The target is the heat shock protein HspQ from an Omnitrophica bacterium.

Target sequence: MNGKKVSNFKFEVGQIIFHKRYKYRGVIFDRDPACKADESWYQKNQTQPDRKQPWYHVLVHDAAHTTYVAESNLEPDDTGEPVRHPILPRIFKSFVNNRYYHQSMN

Starting nanobody, numbered sequentially along the chain: EVQLVESGGGLVQAGESLRLSCAASGSIISLSDVGWYRQPPGKQREGVAAIFYRDITDYAESVKGRFAISKANAKNTVYLQMNSLRPEDTAVYYCKVIINFGPYWGQGTQVTVSS

Structure prediction before any mutation:
Amino acid sequence: MNGKKVSNFKFEVGQIIFHKRYKYRGVIFDRDPACKADESWYQKNQTQPDRKQPWYHVLVHDAAHTTYVAESNLEPDDTGEPVRHPILPRIFKSFVNNRYYHQSMN
Amino acid sequence: EVQLVESGGGLVQAGESLRLSCAASGSIISLSDVGWYRQPPGKQREGVAAIFYRDITDYAESVKGRFAISKANAKNTVYLQMNSLRPEDTAVYYCKVIINFGPYWGQGTQVTVSS
């Protein structure tokens, strides 16, 4: 049975991704089916990606900040390495098979 | 261009409270990471409090339980409520906003706590 999900999300919460344009790794910690930003924020975005695709909240690897980015700018992480971020332990409790989870996996 | 205006600083006595405000140009605070930093006299700038998406907060150990950071997204403003102030809290306080392309810093507001 070859079913499609209604949401059309390419990436999952807890997945490690790579930002193709700005060349950074990160972990998705929330997602929206479309851009939630108001127009004033969106107009400041240099890439101006389609608002009607999924947008993701990302804990940026080796940084203290987060980003809000369009799906079209992302690809899966190819390193297999963990992400370092100050608030990551506040959100995720386990790391199994290259993915973060909110709960311990025991 | 993002501009940040801090306000609410001043001279207070130990044990008193102050509320700092950081107002941003444009409607950007709701999706931004916002932090308060301070620079005590003769010392390096240090982190005080941060607020992230979904109101996840983080505080320096020296201010936990005394300071509270919050966002007012409708006003595009971030607050730092500072209670039980001590002379060692004397510093210039800066807000910092990161919105994919930052950081952006305000110019600072002086807080002086006398004994």

Every effect on binding described here is a prediction drawn from computed structures, and none has been measured.

## Round 1: L31G

The first swap removes the side chain of the binder's L31, a CDR1 residue that rests against target A37 and Y68. The variant ranks far worse than the starting design, which remains the reference. No reliable bound arrangement emerges, suggesting that the interface depends on hydrophobic bulk at this position.

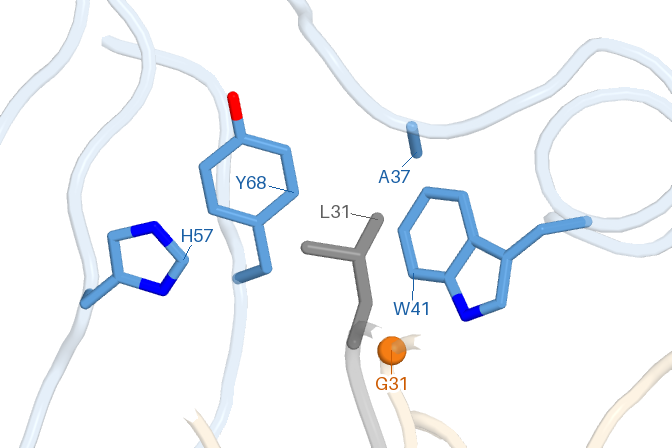
L31G beside target A37, W41, H57 and Y68, with the old side chain in gray, the new one in orange and target residues in blue. Only one of the repeated predictions is pictured each time, with dashes for its possible hydrogen bonds; only those that persist from model to model count as bonds in the text.

## Round 2: I28R

Also in CDR1, I28 lies against the target's W41. With arginine in its place the design ranks worse, and the swap is dropped. The complex cannot be modelled with confidence, but a long, charged side chain is plausibly a poor substitute for a compact hydrophobic one beside the tryptophan ring.

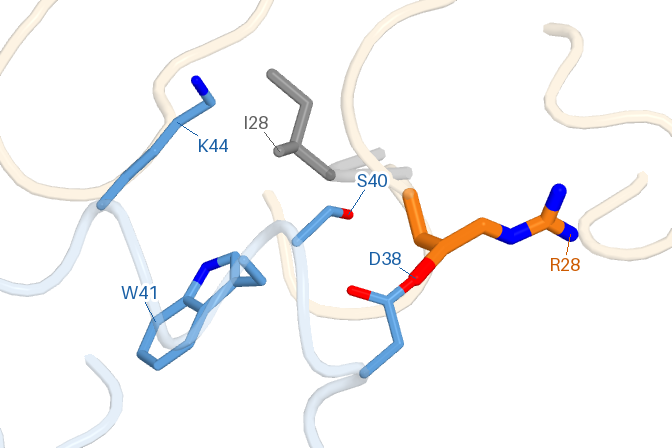
I28R with target D38, S40, W41 and K44.

## Round 3: F52A

This swap shortens F52 in CDR2, whose ring contacts target I87. The result ranks far worse and is discarded. Again the binder's placement is uncertain; alanine is probably too small to cover the hydrophobic surface that the ring occupies.

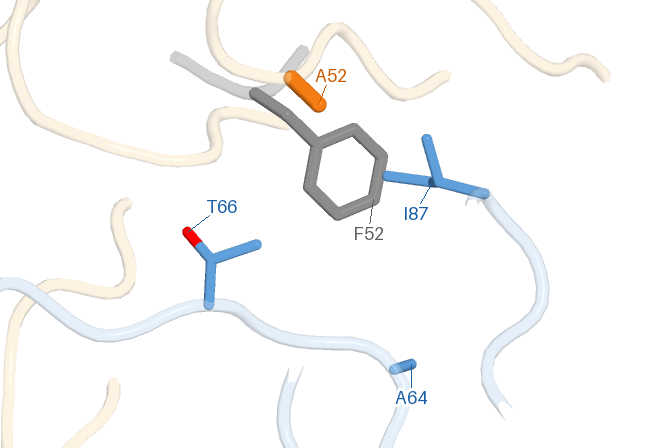
F52A with target A64, T66 and I87.

## Round 4: L31F

Phenylalanine now replaces L31, the binder's contact with target A37 and Y68. This design ranks far better and becomes the reference. F31 keeps both partners and also reaches target K36, W41 and H57, so the ring appears to fill an aromatic-lined site that leucine only partly occupies. The gain comes despite the binder's K64 approaching the like-charged target R90.

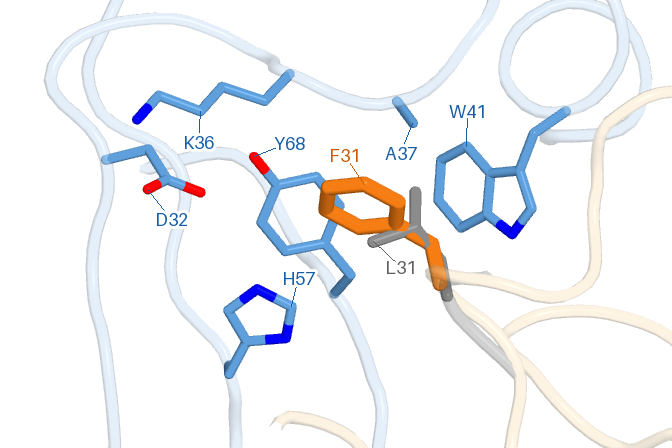
L31F with target D32, K36, A37, W41, H57 and Y68.

## Round 5: D33T/I99F

In CDR1, D33 touches target H65 and T66 and hydrogen-bonds to the backbone and side chain of T66, while I99 in CDR3 leans on target W41. Swapped together, they give a design that ranks worse, so neither change is kept. T33 preserves the hydrogen bonds and F99 adds target K44, but a salt bridge between binder D58 and target R90 disappears, as does binder Y53's contact with target D30. These distant losses may matter, though they cannot be assigned to either swap.

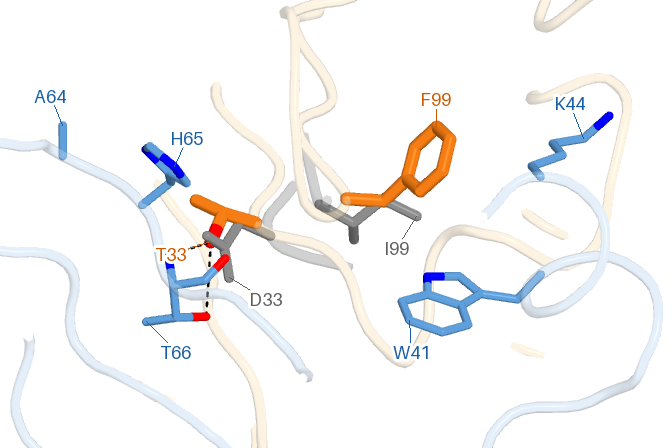
D33T/I99F with target W41, K44, A64, H65 and T66.

## Round 6: I28V/F52L

Both swaps trim hydrophobic side chains, I28 at target W41 and F52 at target I87. The pair ranks far worse, leaving the reference unchanged. V28 only grazes target S40 and W41, whereas L52 still meets I87; binder Y53 also loses touch with target D30. Looser packing is a reasonable explanation, with the share of each swap unknown.

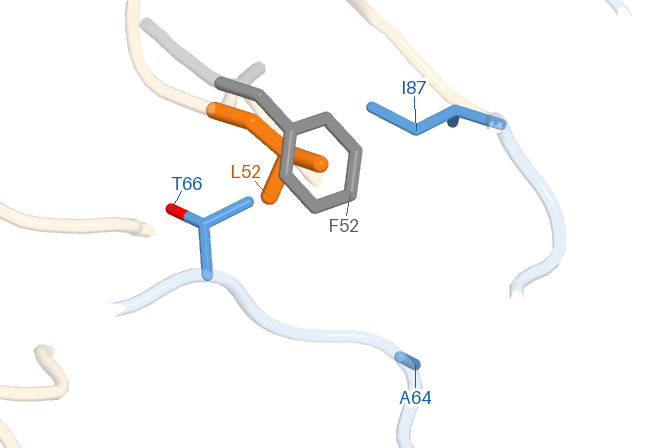
F52L with target A64, T66 and I87.

## Round 7: S30R/Y53H

S30 in CDR1 has no lasting contact with the target, and Y53 in CDR2 sits against target F29, D30 and H57. The double swap ranks better, and both changes enter the reference. R30 forms a salt bridge with target D38 and a hydrogen bond to the backbone of target K36. H53 retains the tyrosine's neighbours while adding hydrogen bonds to D30 and H57. Each supplies polar partners that the target can use, so either or both may account for the gain.

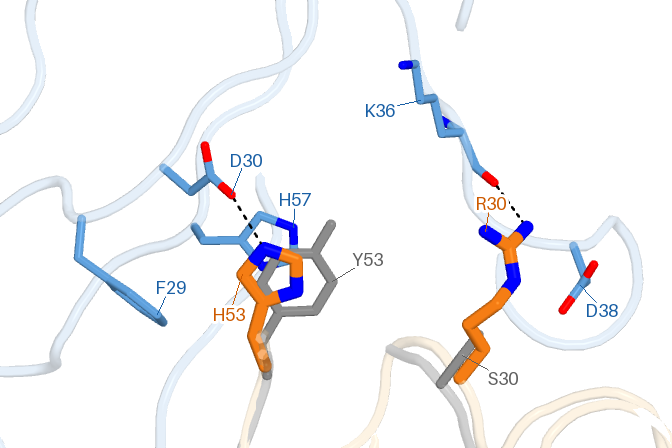
S30R/Y53H with target F29, D30, K36, D38 and H57.

## Round 8: G102V

Valine is introduced at G102, a CDR3 residue with no steady target partner. The design ranks worse and is set aside. V102 merely brushes target Q46, while binder I28 loses target S40 and W41, and binder N100 loses target T67. Glycine may permit a loop shape that a branched residue disturbs.

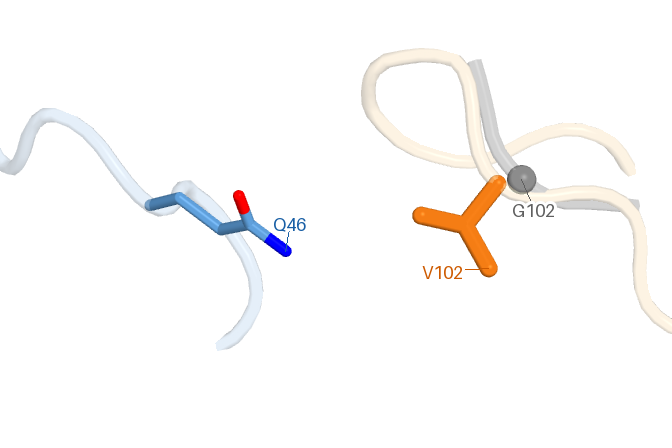
G102V with target Q46.

## Round 9: S32G/T57I

The binder's S32 hydrogen-bonds to target W41, and its T57, in CDR2, bonds through the backbone to target R90. This combination ranks far worse and is not retained. I57 keeps the backbone bond, but G32 makes no stable contact, and the neighbouring F31 loses both its backbone bond to W41 and its contact with target H57. The serine may help to hold CDR1 in place, although its removal is not tested alone.

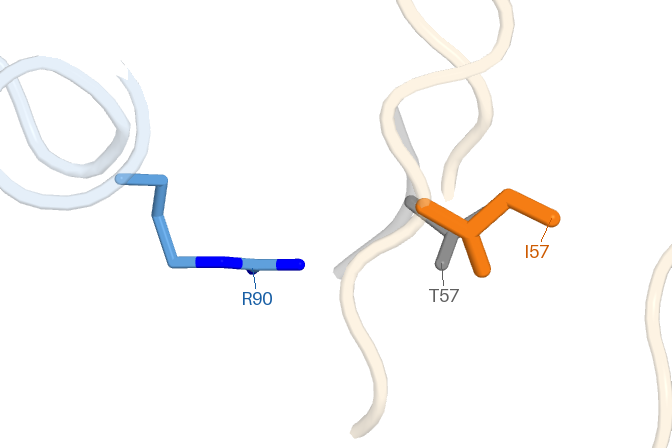
T57I with target R90.

## Round 10: T57F

Here T57, with its backbone bond to target R90, is swapped alone. Phenylalanine ranks worse, and threonine stays. The bond survives and the ring finds no new partner, while in CDR1, S27 and I28 lose contact with target D38 and W41, respectively. Extra hydrophobic bulk seems to offer nothing here, but the local contacts do not explain the decline.

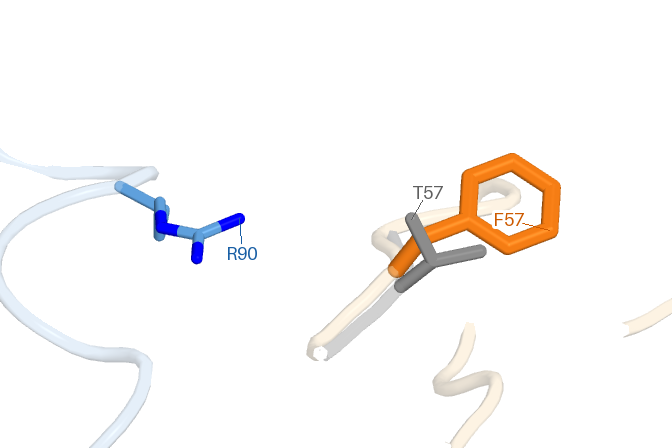
T57F with target R90.

## Round 11: I28L/I99Y

These swaps alter binder residues that share target W41: I28 also touches target S40, and I99 also touches target K44. The variant ranks far worse than the reference and is dropped. L28 keeps only W41, while Y99 holds its contacts and adds a bond to the W41 backbone. Next to it, binder N100 loses target T67 and its bond to the backbone of target Y68, a disturbance that may outweigh the new bond.

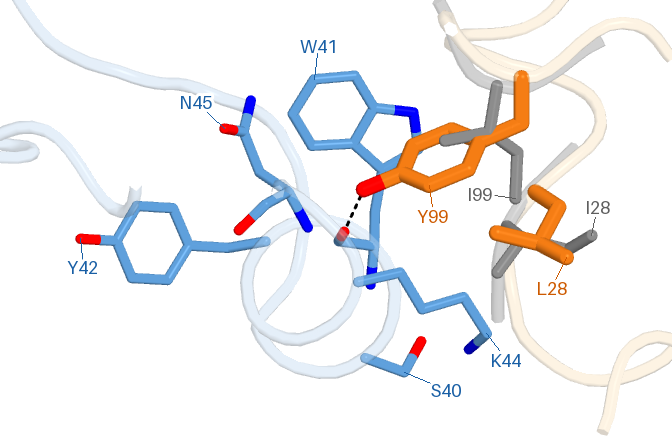
I28L/I99Y with target S40, W41, Y42, K44 and N45.

## Round 12: I28S

A small polar residue replaces the binder's I28, which packs against target S40 and W41. It ranks worse, so isoleucine is retained. S28 hydrogen-bonds to target D38 and, through its backbone, to S40, but no longer covers W41; binder F31 also loses its backbone bond to that tryptophan. The new polar contacts apparently fail to repay the lost hydrophobic packing.

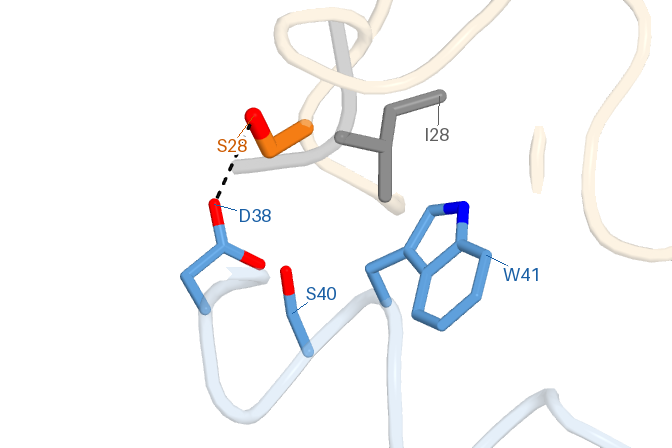
I28S with target D38, S40 and W41.

## Round 13: I28M/F31W

I28, against target S40 and W41, is swapped together with F31, which sits among target K36, A37, W41, H57 and Y68. The design ranks worse and is not carried forward. M28 touches target D38 instead, and W31 bonds to D38 while giving up H57, Y68 and the backbone bond to W41. CDR1 seems to fit the aromatic site less well, though either swap could be responsible.

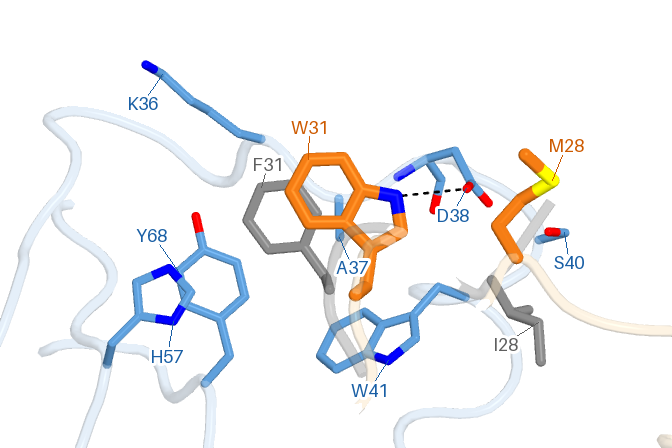
I28M/F31W with target K36, A37, D38, S40, W41, H57 and Y68.

## Round 14: F31G

Glycine takes the place of F31, removing the binder's ring from among target K36, A37, W41, H57 and Y68. The variant ranks far worse, and the reference stands. Only the backbone bond to W41 remains at this position, and binder I28 loses W41 as well. Together with round 1, this suggests that side-chain packing here is central to predicted binding.

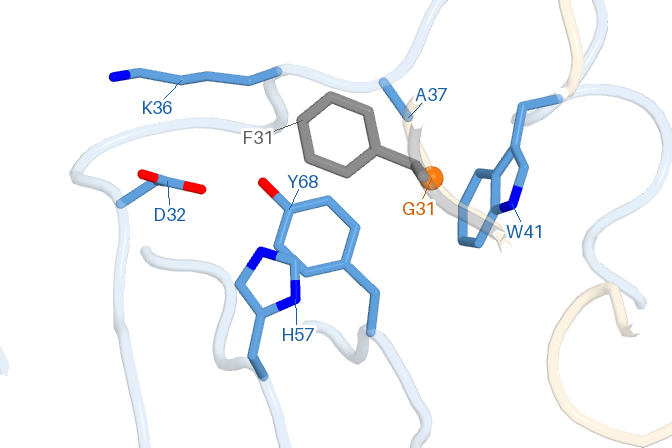
F31G with target D32, K36, A37, W41, H57 and Y68.

## Round 15: F31W/D33S

This round changes F31, in the aromatic site around target W41, and D33, which bonds to the backbone and side chain of target T66. The pair ranks far worse and is discarded. W31 now reproduces the phenylalanine's contacts, whereas S33 touches target H65 but keeps only the backbone bond to T66. Binder H53 also loses its hydrogen bond to target H57. The lost bonds may explain the decline, but strain from the larger ring cannot be excluded.

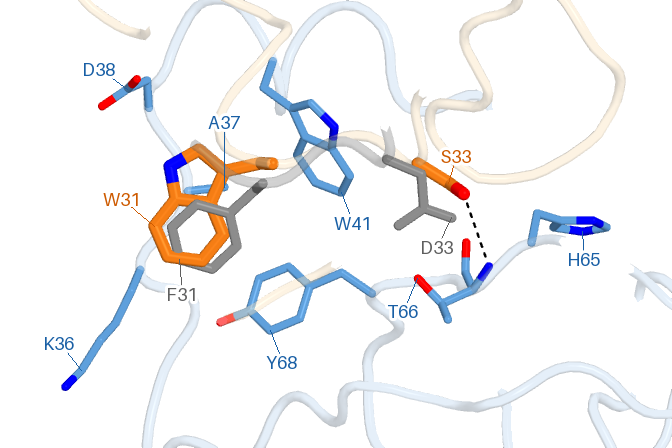
F31W/D33S with target K36, A37, D38, W41, H65, T66 and Y68.

## Round 16: I98Q

In CDR3, glutamine replaces I98, which contacts target H65. The design ranks better and becomes the reference. Q98 still lies against H65, and the new contacts arise elsewhere: binder N100 bonds to target N45, the backbone of binder S27 bonds to target S40, and binder F101 meets H65 while leaving target Y22. Glutamine may suit the polar histidine and let the loop settle differently, although it forms no hydrogen bond to the target itself.

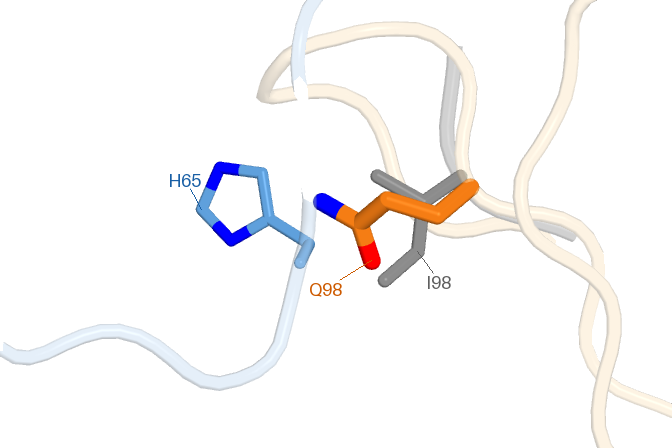
I98Q with target H65.

## What the predictions favor

The best design carries S30R/L31F/Y53H/I98Q. It ranks far better than the start, and its interface is modelled with confidence.

Final sequence: EVQLVESGGGLVQAGESLRLSCAASGSIIRFSDVGWYRQPPGKQREGVAAIFHRDITDYAESVKGRFAISKANAKNTVYLQMNSLRPEDTAVYYCKVQINFGPYWGQGTQVTVSS

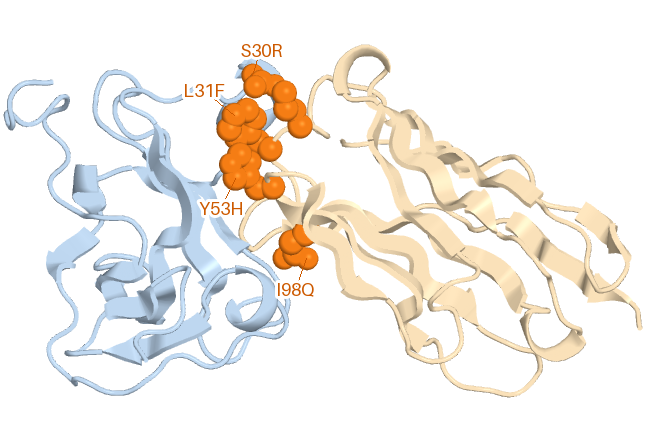
The final complex, with the target in pale blue, the binder in pale orange and the side chains that differ from the start as orange spheres.

The predictions favor a binder anchored by phenylalanine at position 31, among target K36, A37, W41, H57 and Y68. Isoleucine at binder position 28 covers target W41, and phenylalanine at 52 covers target I87. Around this hydrophobic core, the preferred binder residues are polar: R30 for target D38, H53 for target D30 and H57 (a pair tested only together), and Q98 beside target H65. The binder's S32, D33 and N100 supply hydrogen bonds to target W41, T66 and the Y68 backbone, respectively, and appear worth preserving, as does the untested salt bridge from binder R54 to target D30.

The changes to avoid are stripping the side chain at binder position 31 or 52, making 28 polar or charged, and adding hydrophobic bulk at 57 or 102. Tryptophan at 31 and aromatic residues at 99 also appear only in designs that rank worse, though always alongside another swap. Across these rounds, a new hydrogen bond is not enough to improve predicted binding when existing packing is lost with it.